How can a small protein grip a surface where greasy and polar groups lie side by side? This site, on a cupin type-2 domain-containing protein, combines strands rich in hydrophobic side chains with loops that offer charges and backbone hydrogen bonds. A binder must fit the former while compensating for any water it strips from the latter.

Target sequence: MPFHSQQESMMIRFTSVAASLLVFAGMSAHSETTPSAQMTVSETGSRATIAEPADHFTGRAYIDPLFSPVAPQRTGAAYVTFVPGARSDWHTHPLGQTLVVTSGTGWVQEWGQERKTVHAGDVIQCPPGVKHWHGATDKTTMVHMAIQESNEQGQNVNWLEKVSDAQYLQAGGH

Starting minibinder, 64 residues: SFYEQPLPSSFKSPEEAAAYFKKALKEDQGGETALRDEDIAEEYRKAPGDPEKLRKALIILQIL

Modelled complex:
């Protein structure tokens, strides 16, 4: 057999094609092979609770994920449980945030405004870029759903400083 | 699911962590995650030896 046979040419082409195939396969896998999505049910208990995250909260808070952004959809949501005294840090949302209080009594505050008391069934809409916090009262538990959207840069939140005990317990803004 | 799957014991770099989590989220969610490599790298640098803390931070970034 001549040594410049199709088999040796295929071995050399396979080596070059393997390098090219890795590049094209990566590009192709990213662009065209995703199956059509179907309706799904994410059952209660299938999404682990995040207990007492040290970052972004003071006191005992528990986060129950609901859903994350999946392109082209950009919304994400969770339930957040605050025990008495617990609250988020000050923060903003580039596309705003909607809170729906599902149980208990809590506090919310926009920077520079008086703290407001909220109850189950209340809907709080925080406009884009408005600095705010939310949490329980010092005596009661509160649970809310939080819904916010990611911008084109994939950002949905900008976390700021802790809410001090003085800020939390005072009825005044700031 | 992404919430509970086993994680590597460590990542050697923020780039390795970003590649891992973007792939894992895409497989779990059926589409491209909104997270950027920079977001993952920033959270990695806060606790580079703790993949579980990183996963929790990335979940929080997407849903809050």
């Amino acid at each position: 057999m001549p040594f410049h046979s199709q088999q040796e040419s295929m071995m050399i082409r396979f080596t070059s094609v393997a390098a090219s195939l890795l590049v094209f396969a990566g590009m192709s896998a990213h662009s065209e092979t995703t199956p059509s999505a179907q309706m799904t049910v994410s059952e209660t208990g299938s999404r682990a609770t995040i207990a007492e995250p040290a970052d972004h909260f003071t006191g005992r808070a528990y986060i129950d994920p609901l859903f994350s952004p999946v392109a082209p959809q950009r919304t994400g949501a969770a339930y957040v449980t605050f025990v008495p005294g617990a609250r988020s840090d000050w923060h903003t949302h580039p596309l705003g945030q909607t809170l729906v209080v599902t149980s208990g009594t809590g506090w919310v505050q926009e920077w520079g405004q008086e703290r407001k008391t909220v109850h189950a069934g209340d809907v709080i809409q925080c406009p884009p870029g408005v600095k705010h916090w939310h949490g329980a009262t010092d005596k009661t538990t509160m649970v809310h759903m939080a819904i916010q959207e990611s911008n084109e840069q994939g950002q949905n939140v900008n976390w700021l400083e802790k809410v001090s005990d003085a800020q939390y317990l005072q009825a005044g803004g700031h | 699911s992404f919430y509970e799957q086993p994680l590597p014991s460590s990542f050697k770099s923020p780039e390795e962590a970003a590649a891992y989590f973007k792939k894992a989220l895409k497989e779990d969610q059926g589409g491209e995650t909104a997270l950027r490599d920079e977001d993952i790298a920033e959270e990695y640098r806060k606790a580079p030896g703790d993949p579980e803390k990183l996963r929790k931070a990335l979940i929080i970034l997407q849903i809050l």

All structures and effects described here come from computation, not from laboratory measurement. Each trial mutates the best binder so far, called the reference, and is compared with it.

Problem: What follows from changing loop residue Ala34 to Asp and, in helix 2, Asp39 to Met?

Solution: The pair is predicted to be helpful and becomes the reference. Asp34 keeps alanine's contact with target Pro69, adding a salt bridge to target Arg74 and a hydrogen bond to target Ser150. Met39 rests against target Gly154, which aspartate only grazes. Either mutation could supply the gain.

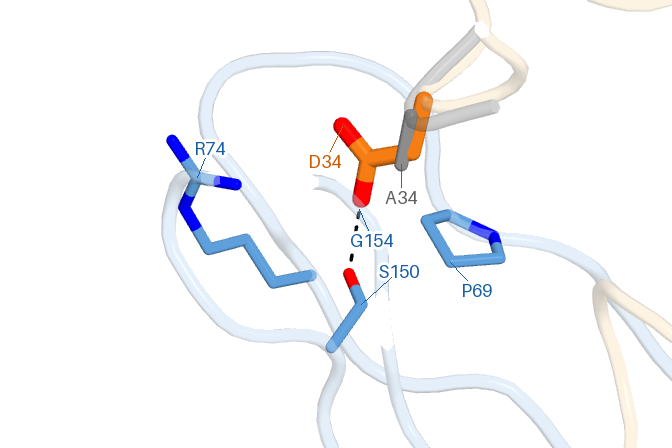
Ala34 to Asp near target Pro69, Arg74 and Ser150, with the old side chain gray, the new orange and target residues blue. Only one of the repeated predictions is pictured each time, with dashes for its possible hydrogen bonds; a bond that most other predictions lack is treated as absent in the text.

Problem: How does the binder fare with Gln62 to Met in helix 3 and Leu64 to Thr at its tip?

Solution: The prediction is very harmful. Met62 keeps glutamine's contact with target Ser68 and gains a backbone hydrogen bond to target Asn156. Thr64, however, gives up leucine's packing against target Phe57 and Ile63, plausibly because it is too short and polar.

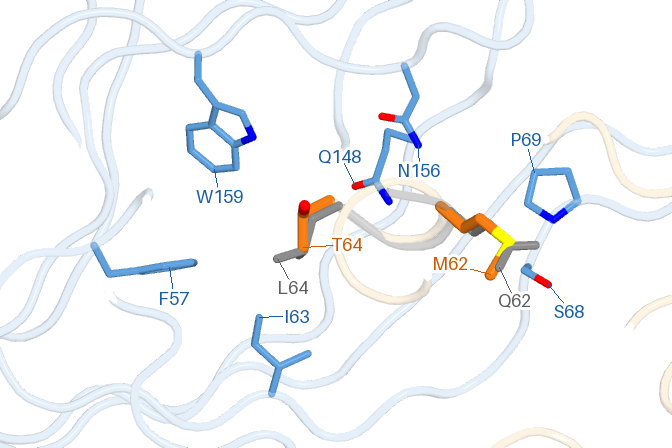
Leu64 to Thr and Gln62 to Met, with target Phe57, Ile63 and Ser68.

Problem: What about Gln29 to Lys in helix 1 with Leu61 to Val in helix 3?

Solution: These are predicted to be very harmful, and no reliable complex emerges. In the reference, Gln29 lies against target Val70 and the Leu61 backbone bonds to target Asn156. Valine generally suits helices less well than leucine, but the cause remains uncertain.

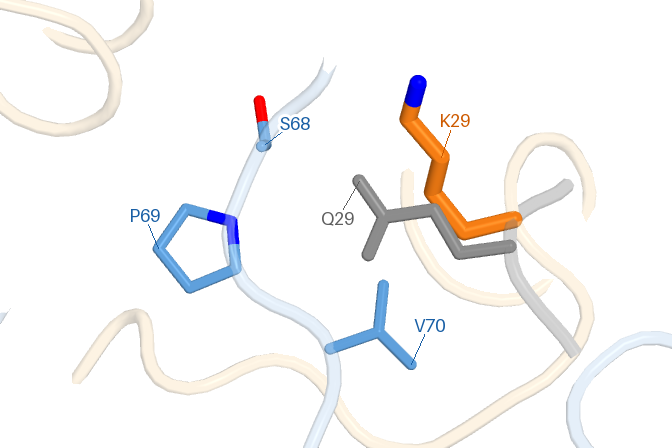
Gln29 to Lys, with target Ser68, Pro69 and Val70.

Problem: What happens when helix 3 takes Ile59 to Phe and Gln62 to Ser?

Solution: The change is predicted to be very harmful, leaving the binder's placement uncertain. Ile59 ordinarily fits against target Ile50 and Pro65, and Gln62 against target Ser68. A ring might crowd the first spot, while serine might not reach the second.

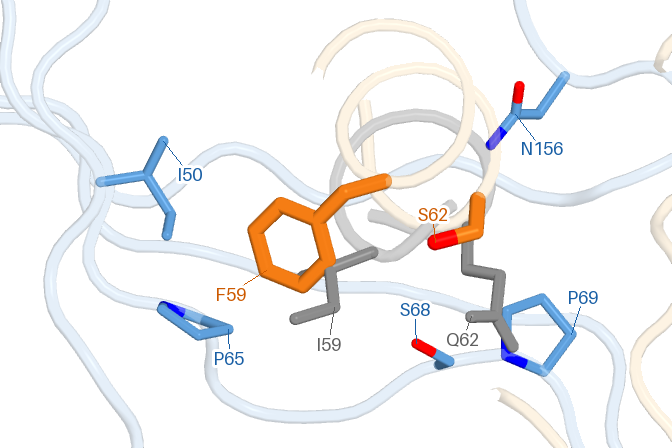
Ile59 to Phe and Gln62 to Ser, with target Ile50, Pro65 and Ser68.

Problem: How do the loop mutations Glu32 to Ser and Arg36 to Gln combine with Ile60 to Leu in helix 3?

Solution: Together they are predicted to be very harmful. Ser32 preserves the backbone bond to target Ala71, but Gln36 loses arginine's hydrogen bond to the target Glu152 backbone. Leu60 keeps target Ile63 while releasing target Ile50, and binder Asp34 loses its bond to target Ser150. No single loss can be blamed.

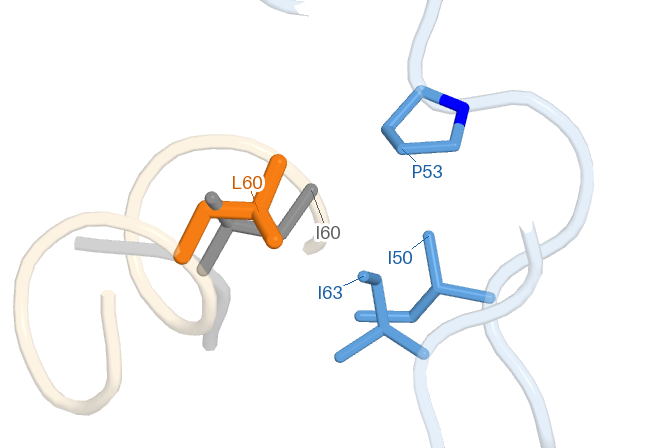
Ile60 to Leu, with target Ile50, Pro53 and Ile63.

Problem: What is the effect of Met39 to Ser with Leu64 to Ile?

Solution: It is predicted to be very harmful. Little Ser39 loses methionine's contact with target Gly154. Ile64 still meets target Phe57 but trades target Ile63 for Trp159, so shape may matter here as well as hydrophobicity.

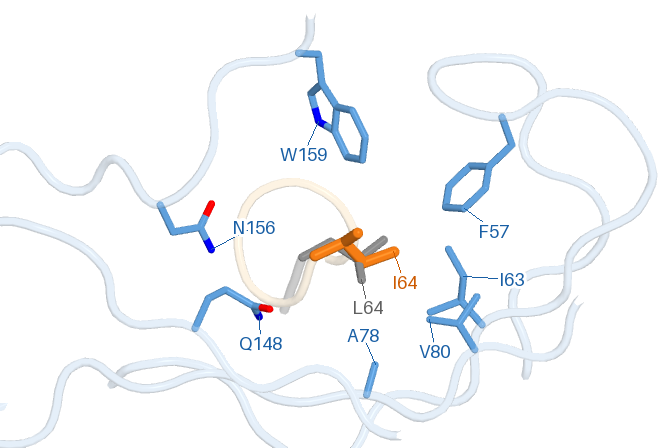
Leu64 to Ile, with target Phe57, Ile63 and Trp159.

Problem: What comes of Glu32 to Asp with Arg36 to Leu?

Solution: A very harmful effect is predicted. Asp32 retains the backbone bond to target Ala71, but Leu36 abandons target Glu152 and Gln153. Binder Asp34 also loses target Pro69 and Ser150, and binder Ile60 loses target Ile50, suggesting a wider shift that new hydrogen bonds to target Ser68 cannot offset.

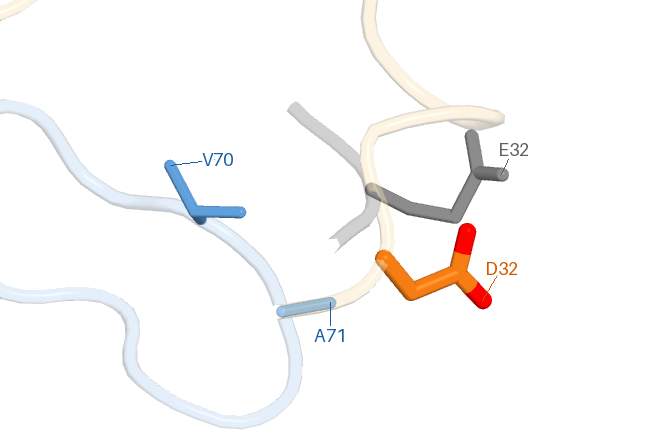
Glu32 to Asp, with target Val70 and Ala71.

Problem: What if the binder's end receives Gln62 to Gly, Ile63 to Tyr and Leu64 to His?

Solution: The trio is predicted to be very harmful, with no trustworthy bound structure. In the reference, binder Ile63 nestles against target Pro65, Ala77 and Ala78. Tyrosine may be too bulky there, glycine may loosen the helix, and histidine makes the tip more polar.

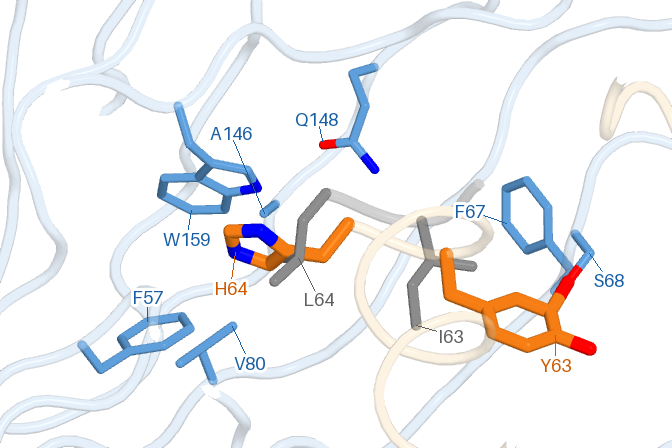
Ile63 to Tyr and Leu64 to His, with target Phe57, Phe67 and Gln148.

Problem: Where does Tyr3 to Gln, in the opening loop, lead when paired with Met39 to Thr?

Solution: This trial is predicted to be very harmful. Gln3 keeps target Arg47 and bonds to the target Ala48 backbone, but lacks the ring's contact with target Pro65. Thr39 makes no lasting contact. Binder Glu32 and Asp34 also lose target Ala71 and Pro69, respectively, so the disturbance appears to spread.

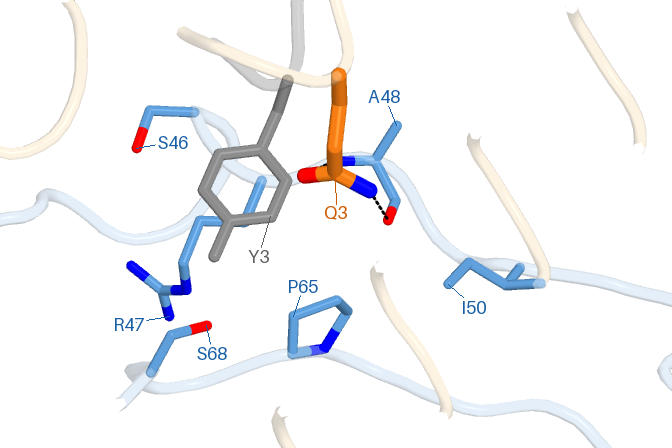
Tyr3 to Gln, with target Arg47, Ala48 and Pro65.

Problem: What do Tyr3 to Met, Glu32 to Trp and Leu64 to Ser do together?

Solution: They are predicted to be very harmful, and the binder cannot be placed with confidence. Removing the Tyr3 ring and shrinking Leu64 could cost hydrophobic packing at both ends of the chain, though tryptophan may also contribute.

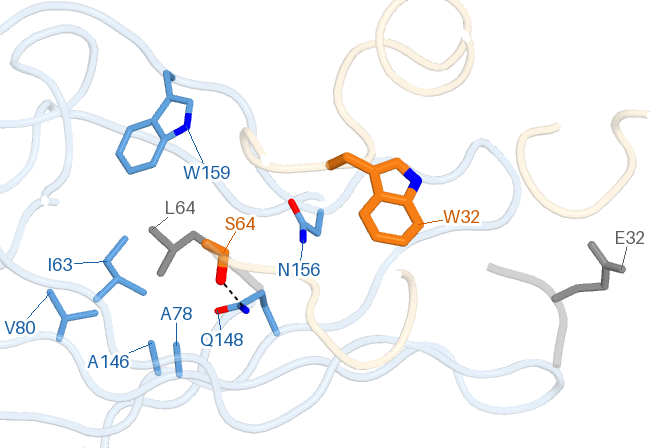
Leu64 to Ser and Glu32 to Trp, with target Ile63, Val80 and Trp159.

Problem: How does Asp34 to Leu with binder Ile63 to Val compare?

Solution: Predicted to be helpful, this variant becomes the reference. Leu34 exchanges the salt bridge and hydrogen bond for packing against target Pro69, Ala71 and Arg74, so a charge here appears dispensable. The smaller Val63 lets go of target Pro65 but keeps target Ala77, Ala78 and the backbone bond to target Gln148. The credit cannot be divided.

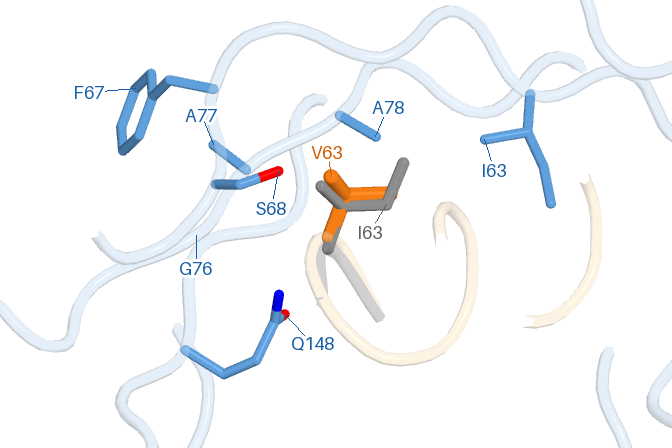
Ile63 to Val, with target Ala77, Ala78 and Gln148.

Problem: What results from Ile59 to Glu with Leu64 to Tyr?

Solution: The combination is predicted to be very harmful and yields no dependable arrangement. Glutamate would bring charge to the nonpolar target residues Ile50 and Pro65, while tyrosine may not fit leucine's place beside target Phe57 and Ile63.

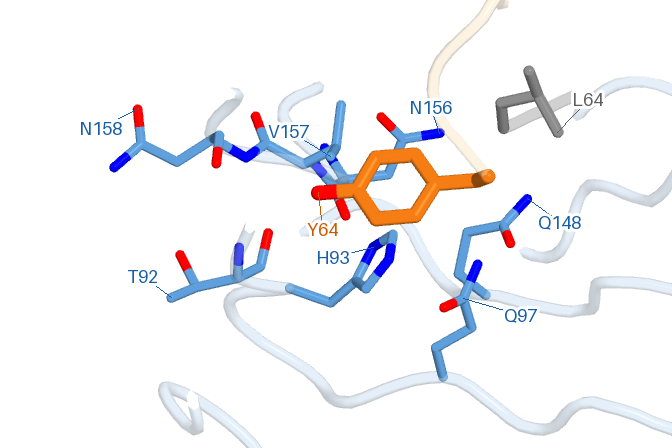
Leu64 to Tyr, laid onto the earlier design's pose, with target His93, Gln97 and Gln148.

Problem: And Ile59 to Lys with Val63 to Leu?

Solution: These are also predicted to be very harmful. Lys59 holds target Ile50 but loses target Pro65. Leu63 reaches that proline and keeps its backbone bond, yet leaves target Ala77 and Ala78, which may prefer the branching of valine or isoleucine. Binder Tyr3 also loses target Arg47.

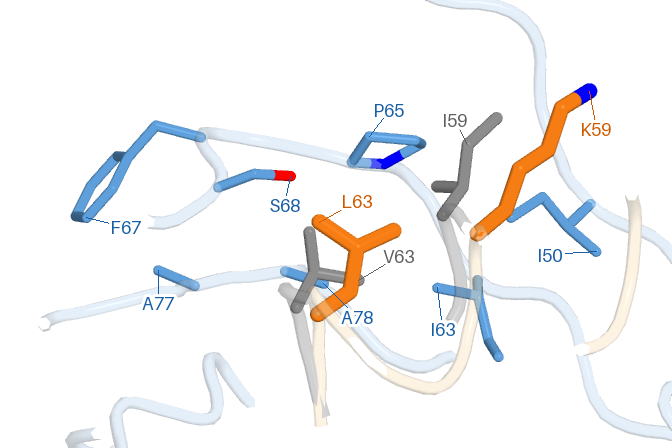
Val63 to Leu and Ile59 to Lys, with target Ile50, Pro65, Ala77 and Ala78.

Problem: What does the loop mutation Gly30 to Ser do alongside Leu64 to His?

Solution: The pair is predicted to be harmful. Ser30, like glycine, only skims the target. His64 keeps target Phe57 but swaps target Ile63 for Trp159, and its polar ring may suit these hydrophobic neighbours less well than leucine does.

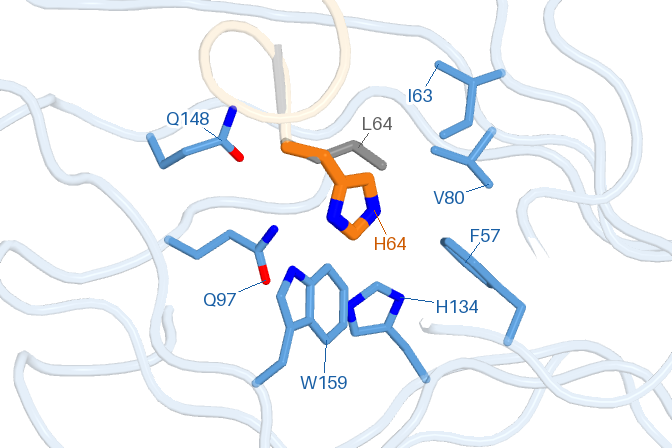
Leu64 to His, with target Phe57, Ile63 and Trp159.

Problem: What if Glu4 to Asn, in the opening loop, joins Arg36 to Thr and Ile60 to Leu?

Solution: The set is predicted to be helpful and is carried forward. Asn4 settles against target Ala48, which glutamate only brushes, and Leu60 keeps both target Ile50 and Ile63. Thr36 forfeits arginine's hydrogen bonds, but binder Tyr3 gains contact with target Phe67 and hydrogen bonds to target Ser68, which may compensate. Leu60 also appears in a losing variant, so context seems to matter.

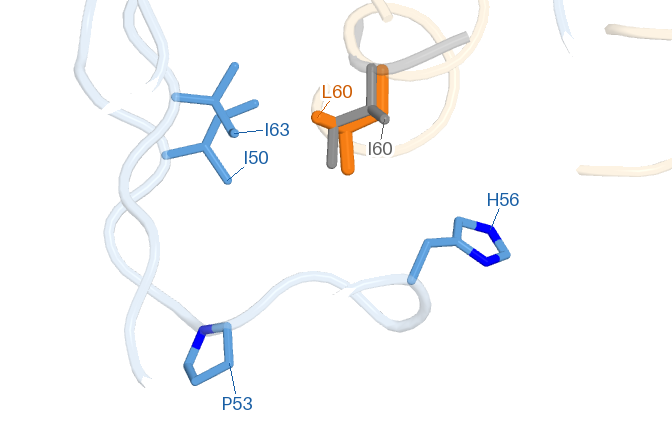
Ile60 to Leu, with target Ile50, His56 and Ile63.

Problem: How does the loop mutation Gly31 to Ala fare with Met39 to Gln and Leu64 to Thr?

Solution: The outcome is predicted to be very harmful. Ala31 remains peripheral, and Gln39 replaces packing against target Gly154 with a hydrogen bond to its backbone. Thr64 loses target Phe57, binder Tyr3 loses target Phe67, and binder Leu25 loses target Ser68 and Val70. Reduced packing is a plausible cause.

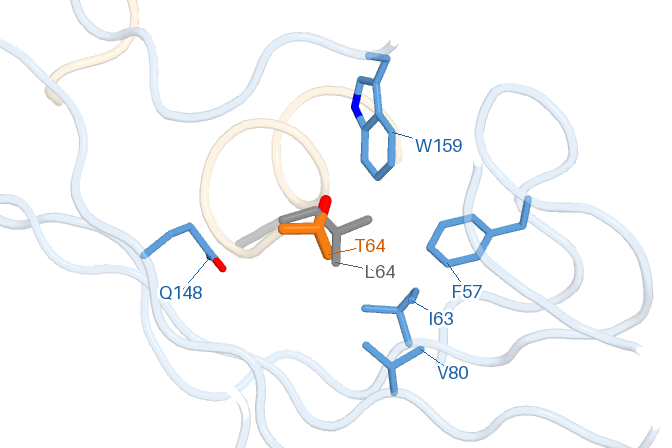
Leu64 to Thr, with target Phe57, Ile63 and Trp159.

The best design overall, predicted to be far better than the start, carries Glu4 to Asn, Ala34 to Leu, Arg36 to Thr, Asp39 to Met, Ile60 to Leu and Ile63 to Val. Its interface is confidently modelled.

Its sequence: SFYNQPLPSSFKSPEEAAAYFKKALKEDQGGETLLTDEMIAEEYRKAPGDPEKLRKALILLQVL

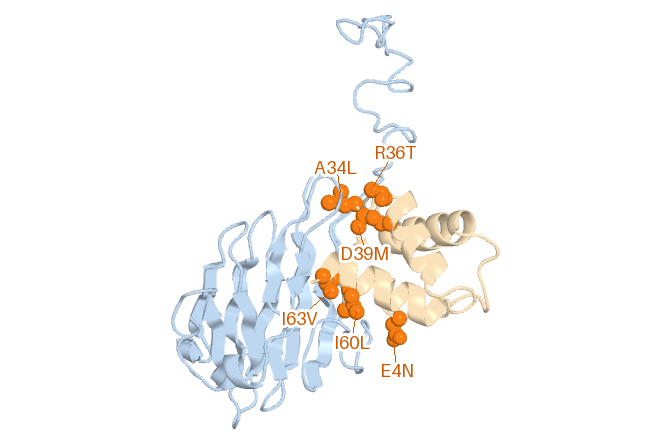
The final complex, with the target pale blue, the binder pale orange and side chains that differ from the start as orange spheres.

What does this target want? The predictions favor aliphatic side chains from helix 3 and the tip against its strands: isoleucine at binder position 59, leucine or isoleucine at 60, valine or isoleucine at 63, and leucine at 64, reaching both target Phe57 and Ile63. Around these they favor binder Tyr3, Leu34 and Met39, with Gln29 and Gln62 retained and backbone hydrogen bonds from positions 32, 61 and 63. Charge is unnecessary at 34 and 36.

Because the mutations come in groups, individual preferences are inferences. Still, the predictions favor avoiding charge or a ring at 59, leucine or tyrosine at 63, polar replacements at 39, and any replacement of Tyr3 or Leu64.